Client: Which surface of 6-phospho-beta-glucosidase does this minibinder cover? Here are the two sequences.
Target: MRYSTLASFPKDFFWGGSTSAYQVEGAWNEDGKGPSVIDMRASYPEGTTDFKVASDHYHRYKEDVKMFAEMGLKAYRFSIAWTRIIPDGDGEINQKGIEFYHSLIDELRRYGIEPIVTMYHFDLPHALQVKGGWSNRGTVDAFERYAEVLFKEYGQKVKKLADH
Starting binder: MKELKELIDELIENVKRYSKNLADKMLEYIERLKREAREYLKSPEGGEELLRKLQRTVIVAFPGLSQEEVNRYARRILRAIERELSQ

A model of the two together, with the target as the first chain:
């Protein structure tokens, strides 16, 4: 696994908020996003009031960032959803997904909140899972191409961009 | 069953381990949510919004919790708020 050695994490950063994309974003199939293995899970708790709306960070991220600023956060760690950027895990890039994370990063920085960006948090694209997932060398190659997209798009915009 | 004060104190004490300023601002935020809670709870939609705000508060206070643990903690706080309003 390749890891950028130019990125460093300050030891004294307060990690006061840490989310994965699938935990908070909702909008699992909107704006060109493809499905992940998390999205394809069959066993969601029955009777749950629409948690996608209640946790809908994808549409309400500006409210959430304002809330984090009001709480005094100086850094916020989040993951990028692979399938929001490359819906099939490899190949075509989804520009709406690219734009979403630019907007989230811009909003965080407007409030003086340092974004700490993780490229992956266990939300493997479904299209790669059906080809064998991490047992397939092609998945590793696809991740490298995905990581290159993220570094090109966000690498000069954020100080911390890492696989996790 | 924990009382609302106890649940809030646990949040704030954990945040103080990282930042006194963050703990102070978070307490102000929680107290505002408590004052507004009766209005939020007039409708199902308002209750969901209050729950969402509590979930974000728990995420900030306990960055190591799973999504399930965050949701469970936030619902405990919401139920404690409801109990106090019913007294």
């Amino acid at each position: 696994m390749r890891y950028s050695t130019l990125a460093s994490f300050p030891k004294d950063f307060f990690w006061g908020g840490s989310t994965s994309a699938y935990q908070v974003e909702g909008a699992w199939n909107e704006d060109g996003k493809g499905p992940s293995v998390i999205d394809m899970r069959a066993s969601y708790p029955e009777g749950t009031t629409d948690f996608k709306v209640a946790s809908d960070h994808y549409h309400r991220y500006k409210e959430d960032v304002k809330m984090f600023a009001e709480m005094g956060l100086k850094a916020y760690r989040f993951s990028i959803a692979w399938t929001r950027i490359i819906p099939d895990g490899d190949g075509e890039i989804n520009q709406k997904g690219i734009e979403f994370y630019h907007s989230l990063i811009d909003e965080l920085r407007r409030y003086g909140i340092e974004p700490i960006v993780t490229m992956y948090h266990f939300d493997l694209p479904h299209a790669l899972q059906v080809k064998g997932g991490w047992s397939n060398r092609g998945t590793v190659d696809a991740f490298e191409r995905y990581a290159e997209v993220l570094f090109k798009e966000y690498g000069q915009k954020v100080k911390k961009l890492a696989d996790h | 069953m924990k009382e609302l004060k106890e649940l809030i104190d646990e949040l704030i004490e954990n945040v103080k381990r990282y930042s006194k300023n963050l703990a102070d601002k978070m307490l102000e935020y929680i107290e505002r949510l408590k004052r507004e809670a009766r209005e939020y709870l007039k409708s199902p939609e308002g209750g969901e919004e209050l729950l969402r705000k509590l979930q974000r508060t728990v995420i900030v206070a306990f960055p190591g919790l799973s999504q399930e643990e965050v949701n469970r903690y936030a619902r405990r706080i919401l139920r404690a708020i409801e109990r106090e309003l019913s007294q």

Consultant: It covers one face of a target helix and the loops beside it. That helix offers a nonpolar strip, M67, F68 and M71, bordered by charged residues: R60, E63, D64 and E70. Around it lie the loop residues F14 to T19, S55, and G72 to K74. The binder meets this surface mainly with its helices 2 and 3. Everything here, structures and outcomes alike, is computed; no assay stands behind it.

Client: Take R32W with E48S as the first variant. What do the old residues do?

Consultant: R32, on helix 2, forms a salt bridge with the target's E70, while E48, on helix 3, has no steady target contact. The variant is less likely to bind, by the model. It gets no reliable placement, so new contacts can't be read. One inference is that tryptophan, having no positive charge, cannot replace the arginine's pairing with E70. The template stays as it is.

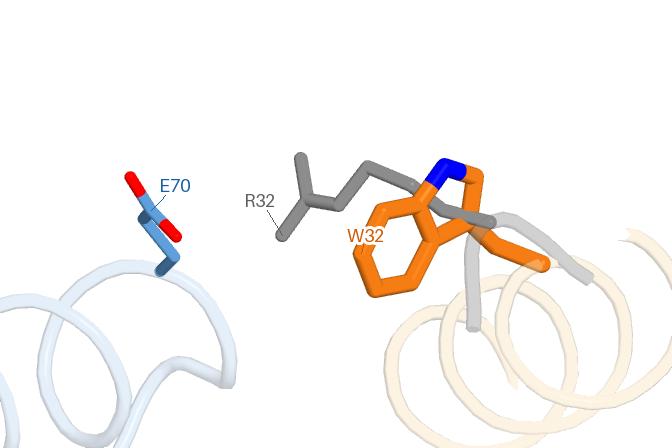
R32W beside the target's E70, with the old side chain in gray, the new one in orange and the target in blue. In every panel, a dashed line is a polar contact in that particular model; the text goes by what most predictions agree on, which may be fewer bonds.

Client: Next, two helix 3 arginines change together: R52E and R56A. What is at stake?

Consultant: R52 lies against the target's R60, an awkward like-charge neighbor, but also forms salt bridges with E63 and D64. R56 pairs with D64 too, and its long side chain rests on V24, M67 and F68. By the score, the variant is far inferior, and the template is kept. The model settles on no pose. Losing two positive charges beside acidic residues probably hurts, though the pair doesn't show which loss matters more.

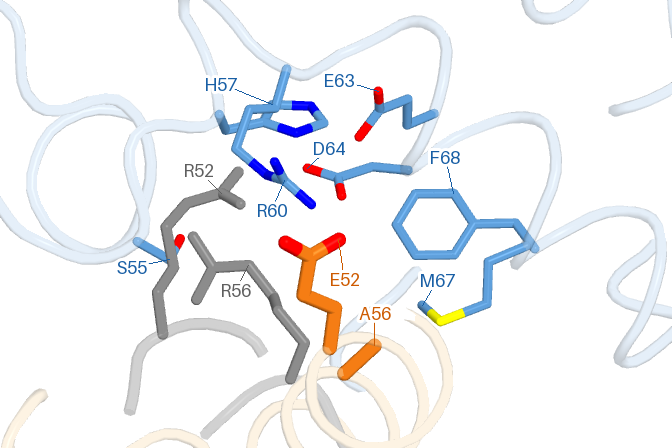
R52E and R56A near the target's R60, E63, D64, M67 and F68.

Client: What about Y18H combined with R52P?

Consultant: Y18, on helix 1, sits against the target's F14, and R52 has the contacts just described. This variant is inferior by the score, so the template stands. H18 now leans on W15 instead of F14, and P52 only grazes R60. The neighboring K53 picks up a salt bridge with E63, but that evidently doesn't compensate. Proline is uncharged and tends to disrupt helices, which may contribute; the histidine's share is unknown.

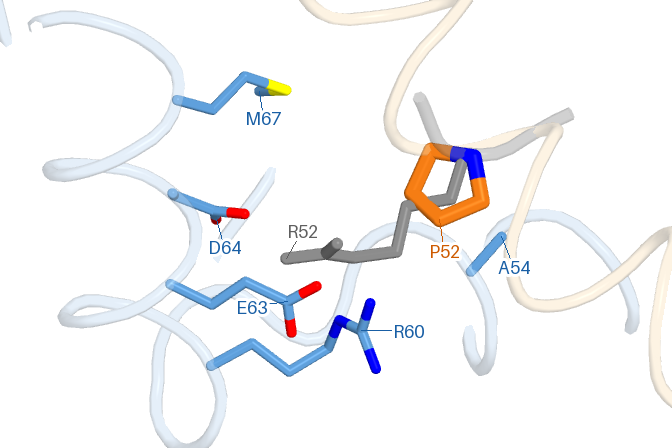
R52P near the target's R60, E63, D64 and M67.

Client: And if the same two arginines become R52V and R56E?

Consultant: The same salt bridges are at risk, and R56E also places a negative charge where a positive one faced the target's D64. The variant is much less likely to bind, by the model, and is not carried forward. Again no trustworthy pose emerges. Repulsion between E56 and D64 is a plausible cause, but R52V changes at the same time.

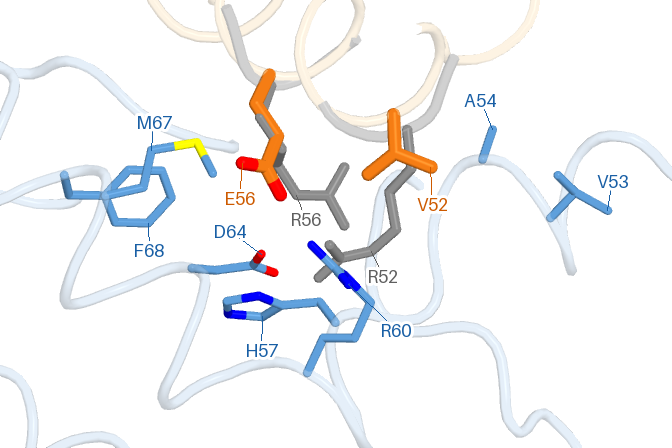
R52V and R56E near the target's R60, D64, M67 and F68.

Client: Now two nonpolar swaps near the end of helix 3: A61L and P63L.

Consultant: A61 makes no steady contact, and P63, in the loop after the helix, only brushes the target's W15. The variant is far inferior by the score, and the template is unchanged. With no dependable pose, the contacts can't say why. Extra bulk may fit poorly here, but neither mutation is tested alone.

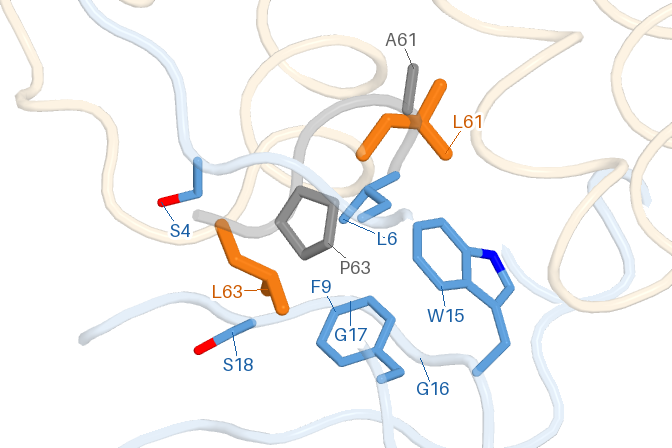
A61L and P63L near the target's W15, G16, G17 and S18.

Client: D24E keeps the charge and lengthens the side chain. Does D24 touch anything?

Consultant: Nothing steadily, and neither does E24. The variant scores about level with the template, which is retained. Elsewhere, the L65 backbone gains a hydrogen bond to the target's Q23, and R75 gains a salt bridge with D50, yet neither shifts the prediction noticeably. A like-for-like charge swap away from the contacts would be expected to matter little.

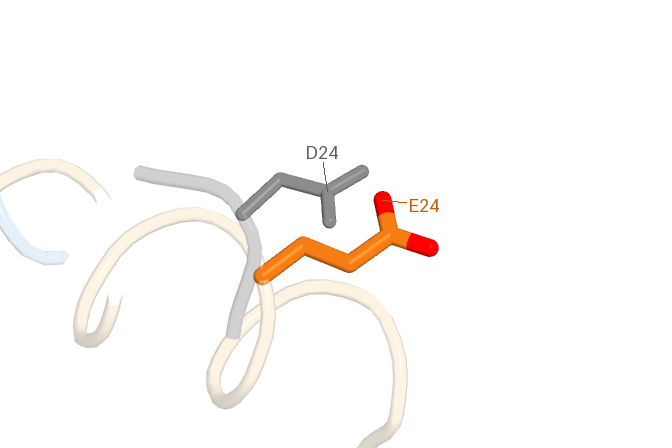
D24E on helix 2, with no target residue close enough to be drawn.

Client: Y18R and M26F come next. What do they replace?

Consultant: Y18 covers the target's F14, and M26, on helix 2, lightly meets M71. By the model, this variant is less likely to bind, so the template remains. No firm pose is available. Arginine gives up the tyrosine's aromatic ring beside F14, which may cost something, but M26F could equally be responsible.

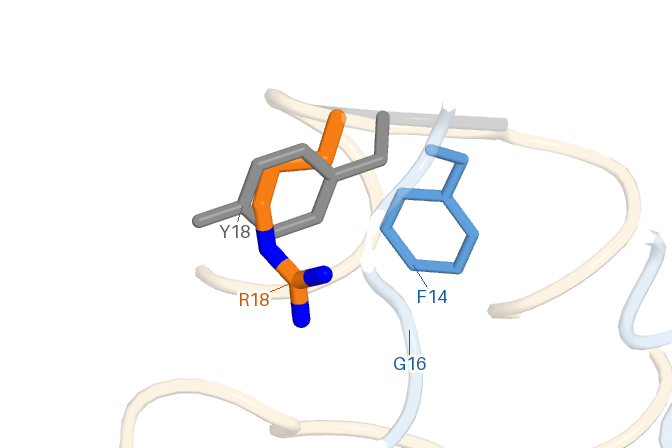
Y18R near the target's F14 and G16, with the variant laid onto the earlier design's pose.

Client: How about trimming with K25H and V60A?

Consultant: K25 rests on the target's M71, and V60 fills space against F68, M71 and L73. The variant is neither superior nor inferior by the score, to any meaningful degree, and the template stays. H25 shifts to G72, and A60 keeps only L73. Meanwhile R52 gains a hydrogen bond to the backbone of S55, which may offset the lost nonpolar contact.

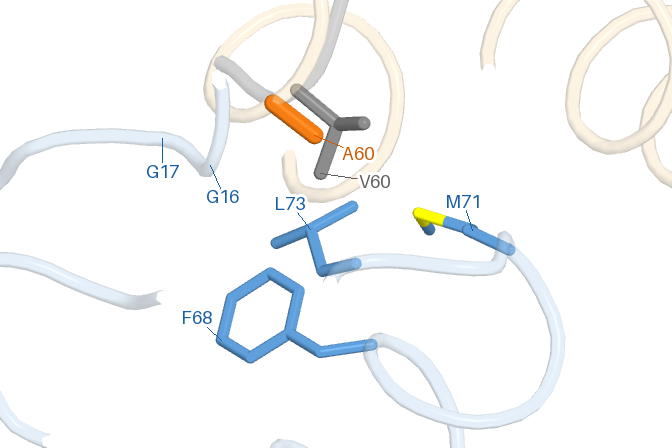
V60A near the target's F68, M71 and L73.

Client: Then Y29E with A61F?

Consultant: Y29, on helix 2, lies over the target's M67 and M71; A61 has no steady contact. The variant is much less likely to bind, by the model, and is dropped. It has no credible pose. A charged glutamate is a poor match for two methionines and sits near the acidic E70, but A61F may also contribute.

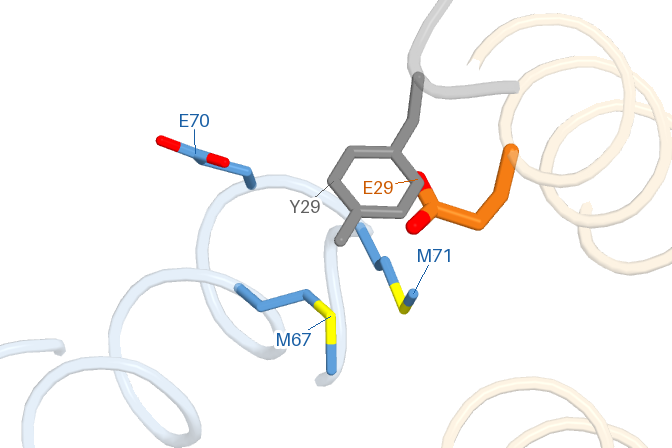
Y29E near the target's M67, E70 and M71.

Client: What if Y29F is made alone, removing just the hydroxyl?

Consultant: The starting contacts are the same, M67 and M71. This variant is superior by the score and becomes the new template. F29 touches the same two methionines, so the contact list doesn't explain the gain. A reasonable inference is that a fully nonpolar ring suits this nonpolar spot better.

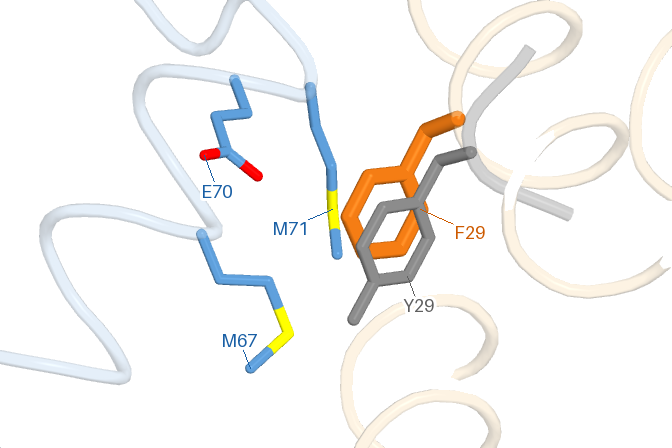
Y29F near the target's M67, E70 and M71.

Client: On that template, L22Q and Q67P. One adds polarity, the other removes it.

Consultant: L22, on helix 2, now touches the target's F14, G72 and L73, while Q67, on helix 4, just reaches Q23. The variant is more likely to bind, by the model, and it replaces the template. Q22 makes a hydrogen bond to the backbone of G72, and P67 rests on Q23 and F51. M26 and T57 also gain contact with M71. The new hydrogen bond and nonpolar contacts may all help, but the credit can't be divided.

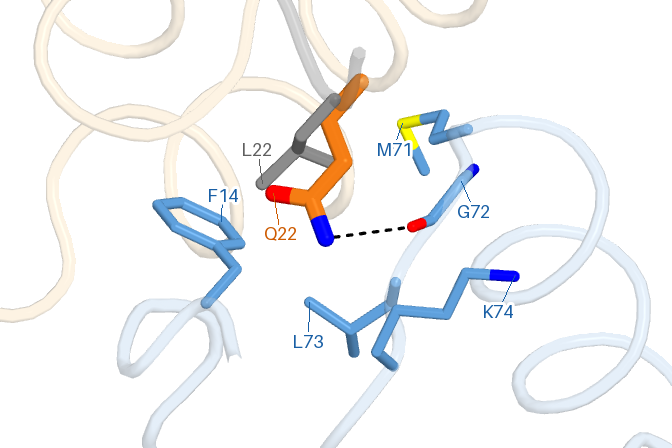
L22Q near the target's F14, G72, L73 and K74.

Client: R56D now, on its own. What does R56 do in this template?

Consultant: It forms a salt bridge with the target's D64, hydrogen bonds to S55 and its backbone, and contact with M67 and F68. The variant is far inferior by the score, so the template holds. D56 still touches M67 and F68, but its negative charge now sits near that of D64, and M26 loses M71. Repulsion in place of attraction is the likely reason, and here no second mutation clouds it.

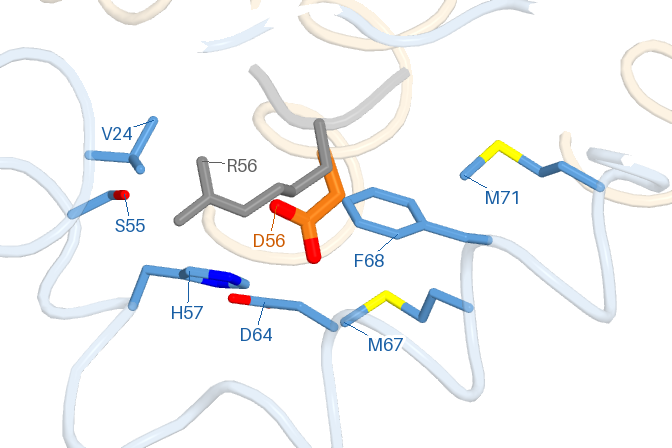
R56D near the target's S55, D64, M67 and F68.

Client: Does P67A undo anything?

Consultant: P67 rests on the target's Q23 and F51. The variant comes out about even with the template, which is kept. A67 meets the same two residues, which fits the small difference: either compact nonpolar side chain seems to serve.

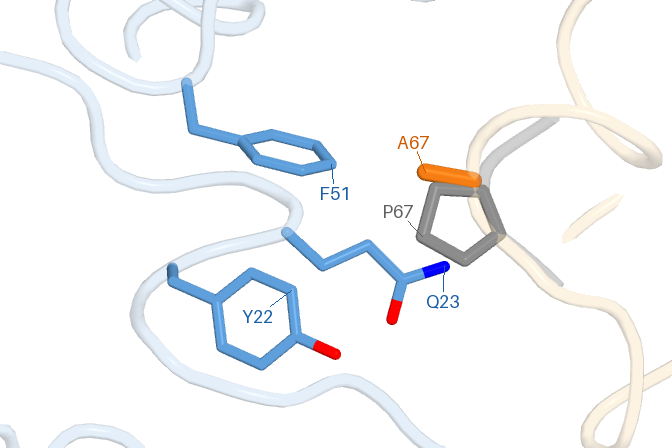
P67A near the target's Y22, Q23 and F51.

Client: N21E with T57V?

Consultant: N21, on helix 2, has no steady contact, and T57, on helix 3, touches the target's M71. This variant is superior by the score and becomes the template. E21 forms a salt bridge with K74, and V57 stays against M71. Opposite charges and a less polar neighbor for methionine both make sense, though their shares are unresolved.

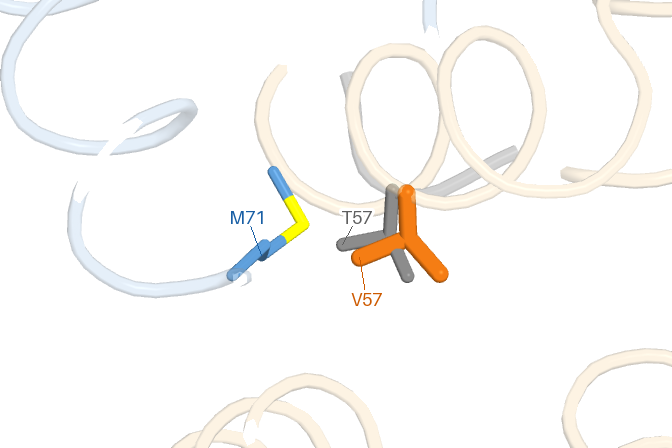
T57V near the target's M71.

Client: And Y18M with V57E?

Consultant: In this template Y18 only skims the target's D12, while V57 sits on M71. The variant is much less likely to bind, by the model, and the template survives. No pose can be relied on. A charged side chain facing M71 is the likelier problem, but Y18M is not separated from it.

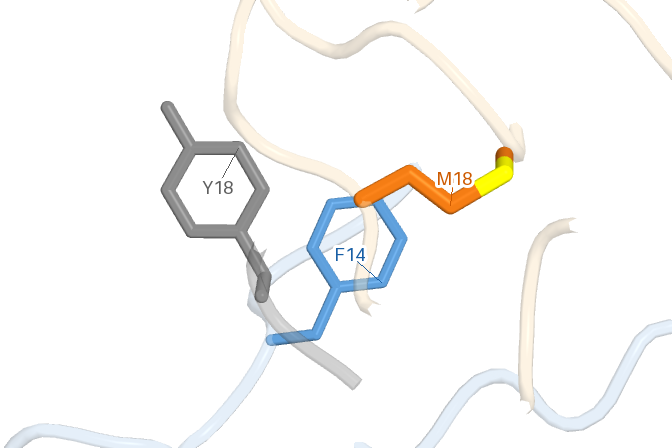
Y18M near the target's F14, with the variant laid onto the earlier design's pose.

Client: Which design stands best, then?

Consultant: The template carrying Y29F, L22Q, Q67P, N21E and T57V. It is far superior to the starting design by the score, with a confident predicted interface.
Best design: MKELKELIDELIENVKRYSKEQADKMLEFIERLKREAREYLKSPEGGEELLRKLQRVVIVAFPGLSPEEVNRYARRILRAIERELSQ

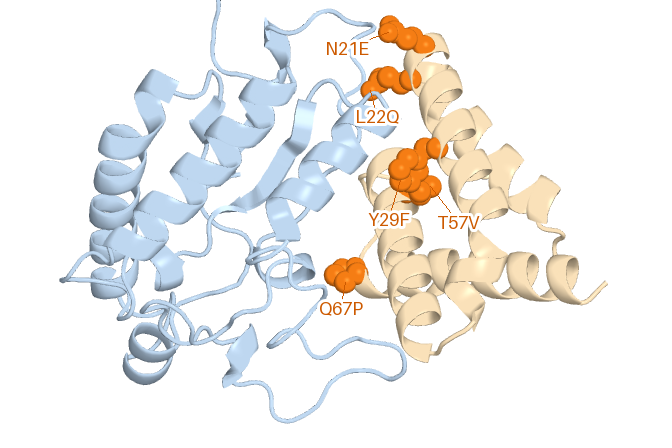
The whole complex, with the target in pale blue, the binder in pale orange and the side chains that differ from the start as orange spheres.

Client: So what does this target want from a binder?

Consultant: The predictions favor a nonpolar center with matched charges around it. Position 56 needs a long, positive side chain for D64, S55, M67 and F68; alanine and both acids fare far worse there, and aspartate does so alone. Position 29 favors phenylalanine over M67 and M71. Position 57 seems to want a small nonpolar residue against M71, and glutamate looks risky at both 29 and 57, though each was tested in a pair.

Around that center, R32 facing E70, E21 facing K74 and R52 near D64 look worth keeping, again on paired evidence. Glutamine at 22 appears to suit G72, and position 67 accepts proline or alanine. Position 60 tolerates trimming, at least alongside K25H. Avoid acids facing D64, and be wary of added bulk at 61, where both larger residues appear only in poor pairs. Position 18 stays open, because its mutations never appear alone.